Biochemist: The target is the DNA polymerase III beta subunit from Dhillonvirus, possibly just one domain of it: MAPNYRLHNHEEIKMIKVNYADLKAATICAATNDVRYFLNGVFFDEKGYIVATDGHRLFCGSAVVPEGESKIVSIKGRLPTKFEYCNIDGTSAAFFDSKDVLIATIPIEIVDGRFPDWRRVTSFVSNKVEAIGFKGAYLSDACKIAKLFDHKFEGLKLEFQGVDKATRVLFKGGAFLVIMPMRL

The starting binder is a nanobody: QVQLVESGGGLVQPGGSLRLSCAASGFTFEEIYLSHLGWFRQAPGQGLEAVAIIYTGDGATYYADSVKGRFTISRDNSKNTLYLQMNSLRAEDTAVYYCAAAILTTNVYTLLRDYWGQGTLVTVSS

Structure prediction before any mutation:
Amino acid sequence: MAPNYRLHNHEEIKMIKVNYADLKAATICAATNDVRYFLNGVFFDEKGYIVATDGHRLFCGSAVVPEGESKIVSIKGRLPTKFEYCNIDGTSAAFFDSKDVLIATIPIEIVDGRFPDWRRVTSFVSNKVEAIGFKGAYLSDACKIAKLFDHKFEGLKLEFQGVDKATRVLFKGGAFLVIMPMRL
Amino acid sequence: QVQLVESGGGLVQPGGSLRLSCAASGFTFEEIYLSHLGWFRQAPGQGLEAVAIIYTGDGATYYADSVKGRFTISRDNSKNTLYLQMNSLRAEDTAVYYCAAAILTTNVYTLLRDYWGQGTLVTVSS
């Protein structure tokens, strides 16, 4: 009989843990096949965040990240369609349902690089705009992300800073997306 | 206006050495919004590849596996110049080499804006 795995106060085991909505949203916003290889993944920040960007939009959500365990993770496979949470170690992502039953294990790669200093581009100063342009795909992705955090939610909360400045999209629970506008 | 200008490319025999330079203007290497500086290359018929990168926050460096131990990235902040020392050159190192800088922005339509030099050709041929 295999022993039940449990954290013990005197034998701390450090593992990244992230919920479905946060991981799925970050995956939508991560770069793919960018020569800036350190964008090709999701960044786990030791202050308890998951962050992803392709240089044009940035998602920030929540994750359990042990102190000193910040890293860029590339998941080498398609995420399961539905899961409750994911545990990430140095070699794999393990996906669980709401009853803590393992659904899948997918290999990962720790990307050898440094993620951009994302906090420098998430400050916000509200300002009114008469009109603002966006790439339609970014708005479509924002809708997909909003549904991940609240299936009953039929709207987006957008906060503007100016016609040429980042727009912030707020989601239930404190996650947010930063979208750069487009000249139209 | 940000500008990057490479120099030092040329023809060299296998086993030889070259030193590439990249003079930067319009920003300083001490700029806090500067995310990284790097050398990238494109061989004929191939895609663009990261060769060596300095991450400006903590000074960490990256090297592609194909160049580890042979290439050294460095910078001189007082001269605002990035360098790539290339030793033990191989035919496979033949490429156009580009200097690049990435700057974080919140108001120029791009969150992480890349600036690229014009490229300098390195040919390694016997």
């Amino acid at each position: 009989m295999a022993p039940n795995y449990r954290l013990h106060n005197h034998e701390e085991i450090k593992m990244i843990k992230v919920n479905y909505a946060d991981l799925k949203a970050a995956t939508i916003c991560a770069a793919t096949n960018d020569v800036r290889y350190f964008l090709n993944g999701v960044f786990f920040d030791e202050k308890g965040y998951i962050v992803a960007t392709d240089g044009h939009r940035l998602f920030c959500g929540s994750a359990v990240v042990p102190e000193g365990e910040s890293k860029i993770v590339s998941i080498k496979g398609r995420l399961p369609t539905k899961f409750e949470y994911c545990n990430i170690d140095g070699t794999s992502a393990a996906f669980f349902d709401s009853k803590d039953v393992l659904i899948a294990t997918i290999p990962i790669e720790i990307v050898d690089g440094r993620f951009p200093d994302w906090r420098r581009v998430t400050s916000f100063v509200s300002n009114k705009v008469e009109a603002i342009g966006f790439k339609g795909a970014y708005l479509s992705d924002a809708c997909k992300i909003a549904k991940l955090f609240d299936h009953k939610f039929e709207g987006l909360k957008l906060e503007f800073q100016g016609v040429d400045k980042a727009t912030r999209v707020l989601f239930k629970g404190g996650a947010f997306l930063v979208i750069m506008p487009m000249r139209l | 206006q940000v500008q990057l200008v490479e120099s030092g490319g040329g023809l060299v025999q296998p086993g030889g050495s070259l030193r590439l330079s990249c003079a930067a203007s319009g920003f300083t290497f001490e700029e806090i919004y500067l995310s990284h500086l790097g050398w990238f290359r494109q061989a004929p018929g191939q895609g663009l590849e990261a060769v060596a990168i300095i991450y400006t926050g903590d000074g960490a460096t990256y090297y592609a596996d194909s160049v580890k131990g042979r290439f050294t990235i460095s910078r001189d902040n007082s001269k605002n110049t990035l360098y790539l020392q290339m030793n033990s050159l191989r035919a496979e190192d033949t490429a156009v080499y580009y200097c690049a800088a990435a700057i974080l922005t919140t108001n120029v339509y791009t969150l992480l804006r890349d600036y690229w030099g014009q490229g300098t050709l390195v040919t390694v041929s016997s």

How does it sit, numbering each chain sequentially rather than by an antibody scheme?

Structural biologist: All the structures and outcomes here come from computation, not measurement. CDR3 lies across the target's Gly55 to Leu58 and reaches its loops around Asp164 and Met182. CDR2 meets target Tyr37 and Arg114, CDR1 touches target Phe38 and Arg120, and the framework rests against target Val35.

Biochemist: The first mutant carries p.Tyr109Ala and p.Leu112Phe in CDR3. Tyr109 lies against target Asp164 and Pro181 to Arg183. Leu112 touches target Leu39, and its backbone hydrogen-bonds to target Arg36 and Gly55. Is this an improvement or a regression over the start, our baseline?

Structural biologist: A predicted regression. The mutant has no reliable placement, so its contacts are unknown. Losing one ring may remove packing, or adding the other may crowd the site.

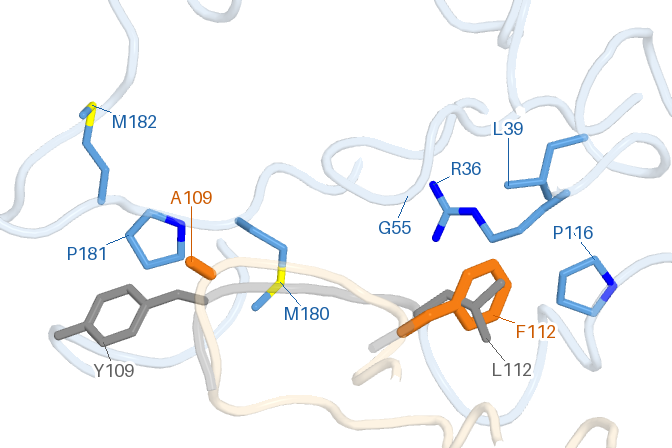
Edits p.Tyr109Ala and p.Leu112Phe near target Leu39, Gly55 and Met182, with old side chains gray, new ones orange and target residues blue. Throughout, dashed lines are the polar contacts of just the one model drawn; the discussion ignores those that don't recur across predictions.

Biochemist: In CDR2, p.Asp58Tyr replaces an aspartate that forms a salt bridge with target Arg114. Suppose I claim it binds better than the baseline. Do you agree?

Structural biologist: I disagree; it is predicted to bind far worse, with no dependable pose. The likely cost is the charge pair, which neutral tyrosine cannot supply.

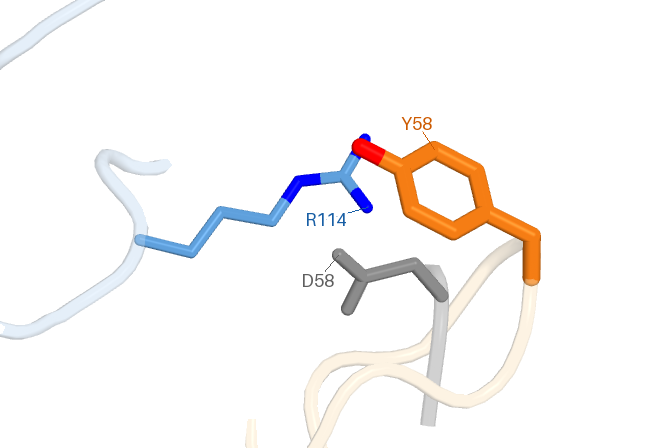
Edit p.Asp58Tyr beside target Arg114.

Biochemist: Take p.Leu111Tyr with p.Asp114Tyr in CDR3. Leu111 nestles among target Gly55 to Leu58, Val121 and Met180, bonding backbone to backbone with Gly55. The binder's Asp114 pairs with target Arg36. Is binding predicted to strengthen or weaken?

Structural biologist: To weaken greatly, and the new contacts are uncertain. Tyrosine may be too large for the leucine's pocket, and the other edit removes a charge, so either could be responsible.

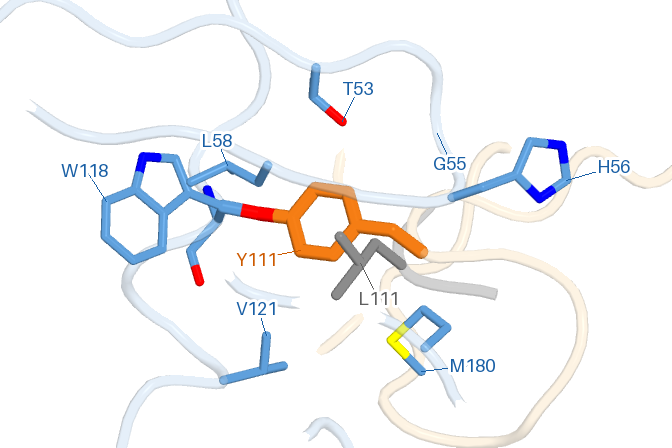
Edit p.Leu111Tyr among target Gly55, His56, Leu58, Val121 and Met180.

Biochemist: Now p.Tyr33Phe, p.Tyr55Leu, p.Thr105Val and p.Leu111Ile. Tyr33 in CDR1 touches target Arg120. Tyr55 in CDR2 hydrogen-bonds to target Tyr37 and contacts its Phe38, Gly113 and Arg114. In CDR3, Thr105 grazes target Val121 and Leu111 occupies its pocket. Improvement or regression?

Structural biologist: A large computed regression, without a trustworthy pose. Isoleucine branches nearer the backbone and may fit the pocket poorly, but simultaneous edits obscure the cause.

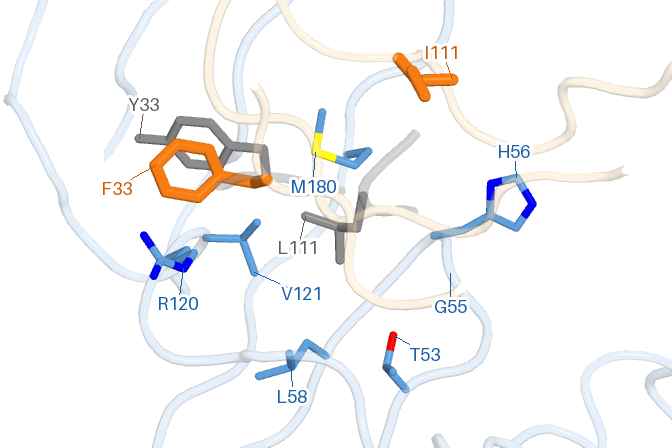
Edits p.Leu111Ile and p.Tyr33Phe laid onto the baseline pose, near target Leu58, Arg120 and Met180.

Biochemist: Consider p.Asp58Pro, p.Tyr62Leu, p.Asn107Val and p.Leu111Phe. Besides the salt bridge and pocket positions, these alter CDR2's Tyr62, against target Tyr37, and CDR3's Asn107, against target Lys165. My claim is a better binder. Agreed?

Structural biologist: No, modelled binding is far worse, and its position is unresolved. Proline removes the charge and constrains the backbone, while phenylalanine might overfill the pocket; neither effect is isolated.

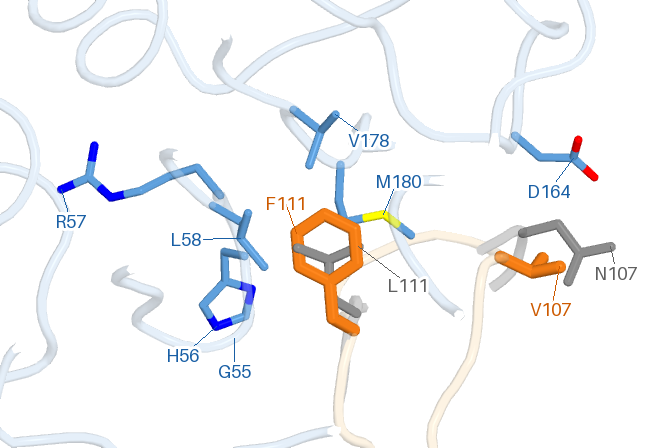
Edits p.Leu111Phe and p.Asn107Val near target His56, Leu58, Asp164 and Met180.

Biochemist: With p.Tyr109Leu and p.Leu111Gln, the ring against target Met182 becomes aliphatic and the pocket leucine becomes polar. Stronger or weaker?

Structural biologist: Much weaker in the prediction, with no clear contacts to inspect. Burying an amide without hydrogen-bond partners is costly, which may apply here, though the edit at 109 could contribute.

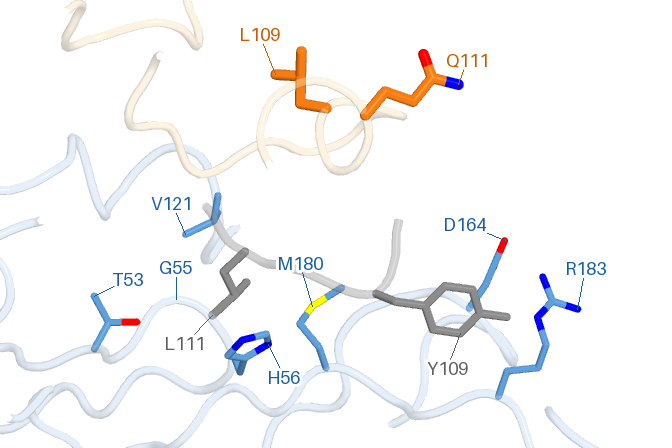
Edits p.Leu111Gln and p.Tyr109Leu laid onto the baseline pose, near target His56, Asp164, Met180 and Arg183.

Biochemist: What about p.Leu111Asn alone, in that pocket beside target Leu58, Val121 and Met180? Improvement or regression?

Structural biologist: A predicted regression. The pose is uncertain, but this edit stands alone. Asparagine branches like leucine yet is polar, so I infer that the pocket prefers a hydrophobic occupant.

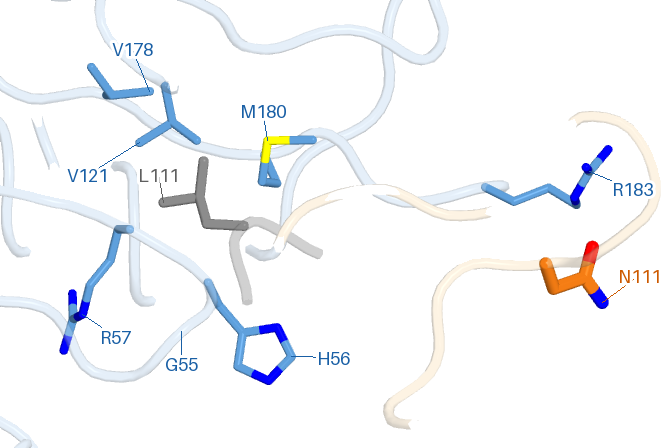
Edit p.Leu111Asn laid onto the baseline pose, among target Gly55, His56, Val121 and Met180.

Biochemist: Next are p.Asp58Leu, p.Tyr62His, p.Tyr109Phe and p.Thr110His. The first three original residues meet target Arg114, Tyr37 and the Met182 loop, respectively; CDR3's Thr110 brushes target Gly55, His56 and Met180. I claim this beats the baseline. Agree or disagree?

Structural biologist: Disagree; it is expected to bind far worse and cannot be placed reliably. Losing the acid at 58 is again a suspect, as is added bulk at 110. The start remains the baseline.

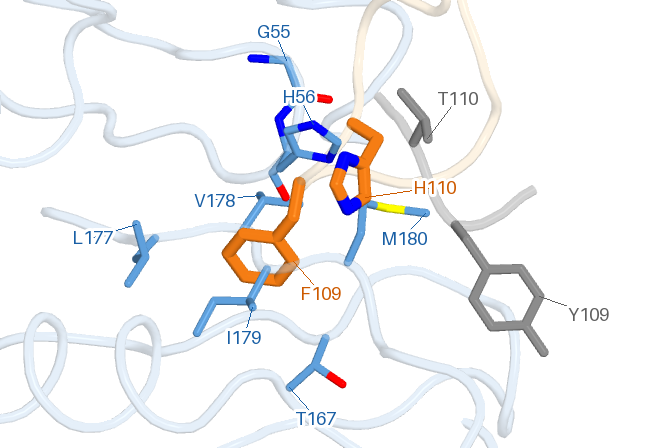
Edits p.Tyr109Phe and p.Thr110His laid onto the baseline pose, near target Gly55, His56, Val178 and Met180.

Biochemist: The pair p.Asn107Ser and p.Thr110Ala shortens the residue against target Lys165 and the one brushing target Gly55, His56 and Met180. Does that strengthen or weaken binding?

Structural biologist: It is predicted to strengthen it, and both edits enter the baseline. Ser107 only skims target Asp164, Lys165 and Met180, while Ala110 keeps threonine's faint contacts. Smaller side chains may let CDR3 settle more easily, but the contacts don't explain the gain.

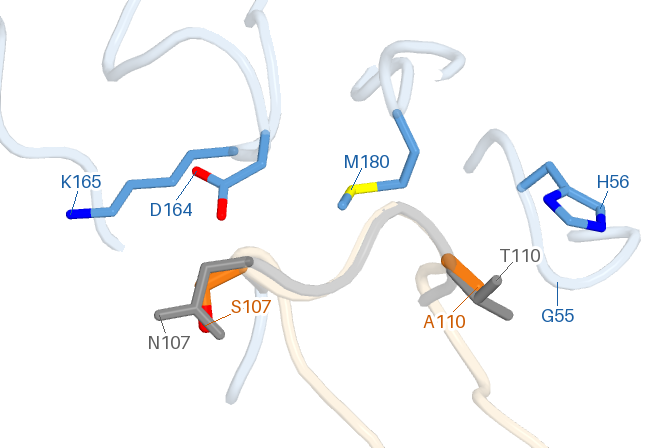
Edits p.Asn107Ser and p.Thr110Ala near target Gly55, His56, Asp164, Lys165 and Met180.

Biochemist: On that baseline, p.Tyr109Gln replaces the ring lying along target Pro181, Met182 and Arg183. Improvement or regression?

Structural biologist: A large predicted improvement, and it carries forward. Gln109 retains only target Met182. Elsewhere, the binder's His36 in CDR1 gains a hydrogen bond to target Arg114's backbone and contact with target Pro116, and binder Ile53 reaches target Phe38. Binder Tyr55 releases target Tyr37, Phe38 and Gly113. The benefit may come from this wider resettling more than from glutamine's own contact.

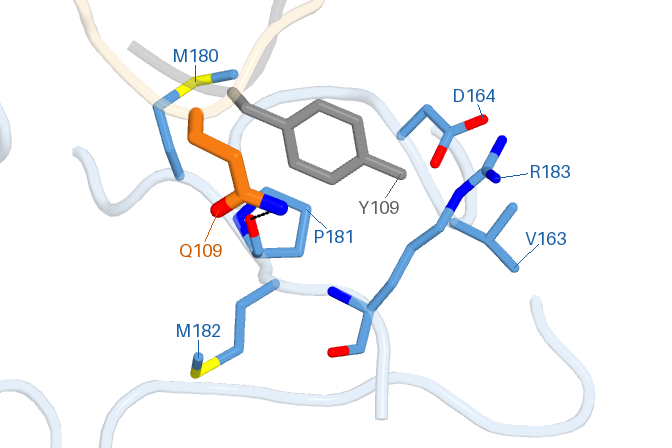
Edit p.Tyr109Gln near target Asp164, Pro181, Met182 and Arg183.

Biochemist: Then p.Thr105Ala trims a CDR3 residue that just grazes target Val121. Say I claim it binds better.

Structural biologist: I disagree; computed binding is far worse. Ala105 still grazes that valine, so local contacts offer no explanation. However, binder His36 loses both new contacts, framework Ala50 leaves target Tyr37, and binder Tyr55 regains its former partners. Threonine perhaps supports a CDR3 shape that affects how the whole nanobody sits.

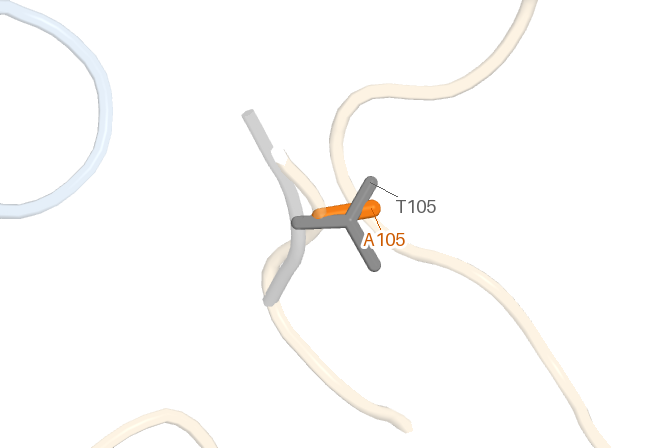
Edit p.Thr105Ala, with no target residue close enough to be drawn.

Biochemist: Another mutant combines p.Tyr33Asp, p.Ala102Phe, p.Val108Gly and p.Gln109Tyr. Tyr33 rests on target Arg120. In CDR3, Ala102 has no steady contact, Val108 skims target Asp164 and Met180, and Gln109 touches target Met182. Stronger or weaker?

Structural biologist: Predicted stronger, making this the baseline. Asp33 forms a salt bridge with target Arg120, Phe102 lies against target Arg36, and Gly108 bonds backbone to backbone with target Asp164. Tyr109 again covers target Asp164 and Pro181 to Arg183. Binder Thr106 gains a backbone bond with target Ala166, although binder Ile53 loses target Tyr37 and Phe38. Charge pairing, aromatic packing and glycine's flexibility could all help. No single edit earns the credit, so tyrosine is not shown to beat glutamine.

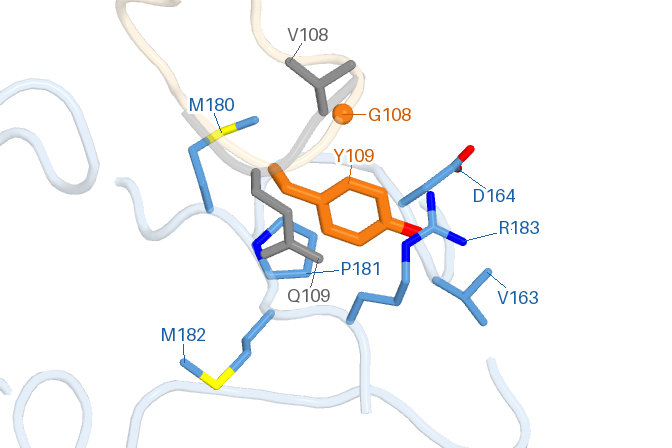
Edits p.Gln109Tyr and p.Val108Gly near target Asp164 and Met180 to Arg183.

Biochemist: Now p.Ser107Lys and p.Leu112Ile. Ser107 here hydrogen-bonds to target Lys165. Leu112 touches target Phe38 and Leu39, its backbone bonding to target Arg36 and Gly55. Improvement or regression?

Structural biologist: Neither; predicted binding is on par, and the baseline stays. Lys107 makes only glancing contacts. Ile112 keeps target Leu39 and the Gly55 bond and presses against that glycine, but loses target Phe38 and Arg36. Both positions seem somewhat tolerant, unless the effects cancel.

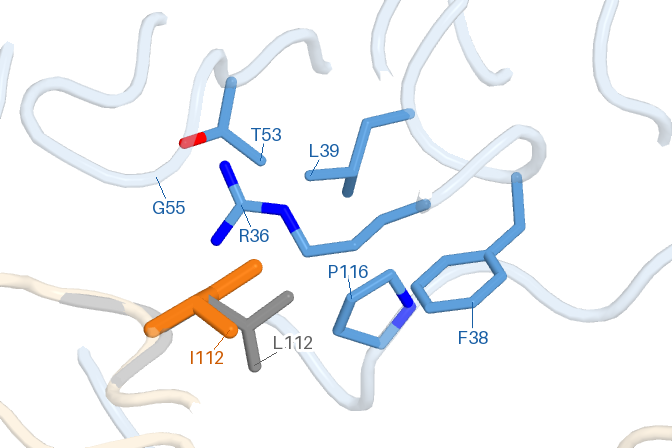
Edit p.Leu112Ile near target Arg36, Phe38, Leu39 and Gly55.

Biochemist: Take p.Tyr62Leu with p.Phe102Glu. Tyr62 now lies along target Asp112 to Arg114, hydrogen-bonding to that arginine, and Phe102 covers target Arg36. I claim better binding. Agree or disagree?

Structural biologist: Disagree; it is modelled as far worse. Glu102 forms a salt bridge with target Arg36, but Leu62 touches only target Tyr37 and Asp112. Binder His36 loses target Arg114 and Pro116, and framework Lys68 loses its salt bridge to target Asp112. The new charge pair and gains at binder Tyr55 and Leu112 apparently cannot make up for removing both rings.

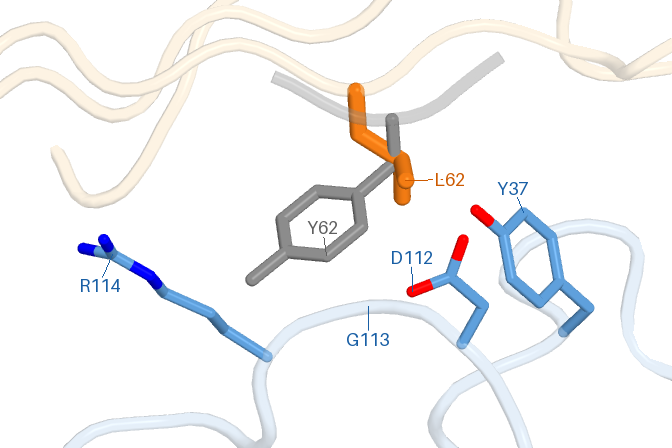
Edit p.Tyr62Leu near target Tyr37, Asp112, Gly113 and Arg114.

Biochemist: Consider p.Asp33Glu, p.His36Arg, p.Tyr55Phe and p.Thr106Ser. Asp33 pairs with target Arg120; His36 meets target Phe38, Pro116 and Arg114's backbone; Tyr55 touches that arginine; and Thr106 contacts target Val121 and Ala166. Does binding strengthen or weaken?

Structural biologist: It is predicted to weaken. Glu33 loses the salt bridge, Arg36 on the binder loses target Pro116, and Ser106 keeps its backbone bond to target Ala166 but not the packing there. Phe55 adds target Phe38 and Gly113, while binder Tyr62 leaves target Gly113 and Arg114. Side-chain length and shape may matter as much as chemical class, though these edits cannot be separated.

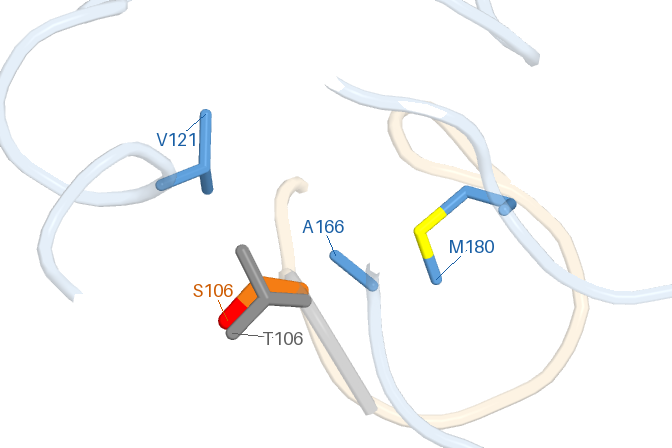
Edit p.Thr106Ser near target Val121, Ala166 and Met180.

Biochemist: Which design comes out best overall?

Structural biologist: The one carrying p.Tyr33Asp, p.Ala102Phe, p.Asn107Ser, p.Val108Gly and p.Thr110Ala, with Tyr109 restored. It has a confidently modelled interface and is predicted to bind far better than the start. Its sequence is: QVQLVESGGGLVQPGGSLRLSCAASGFTFEEIDLSHLGWFRQAPGQGLEAVAIIYTGDGATYYADSVKGRFTISRDNSKNTLYLQMNSLRAEDTAVYYCAAFILTTSGYALLRDYWGQGTLVTVSS

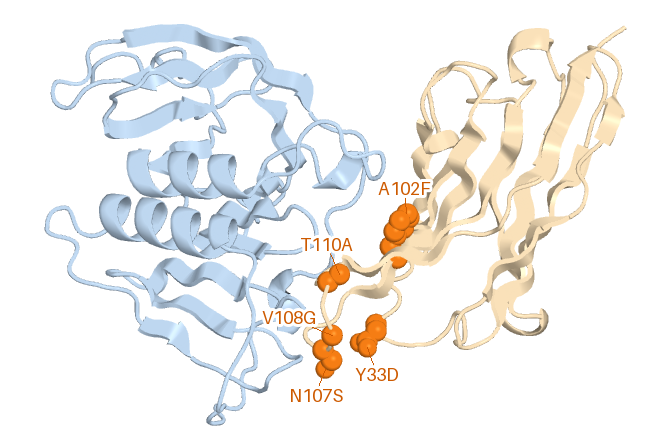
The whole final complex, with the target pale blue, the binder pale orange and side chains that differ from the start as orange spheres.

Biochemist: So what does this target want from a binder?

Structural biologist: The predictions favor leucine at binder position 111, against target Leu58, Val121 and Met180, with leucine or isoleucine at 112. Around them, they favor threonine at 105 and, in combination, small residues at 107, 108 and 110, with CDR3 backbone bonds to target Gly55, Asp164 and Ala166. Position 109 can take glutamine or tyrosine, depending on context.

They also favor partners for the target's arginines: aspartate at 58 for Arg114 and, on evidence from combined edits, aspartate at 33 for Arg120, phenylalanine at 102 for Arg36, and histidine at 36 and tyrosine at 62 along the Arg114 loop.

They discourage a polar residue at 111, and probably a bulky or differently branched one. They also count against losing the acid at 58, removing the rings at 62 and 102 together, or trimming the binder's Thr105 to alanine, however little it touches the target.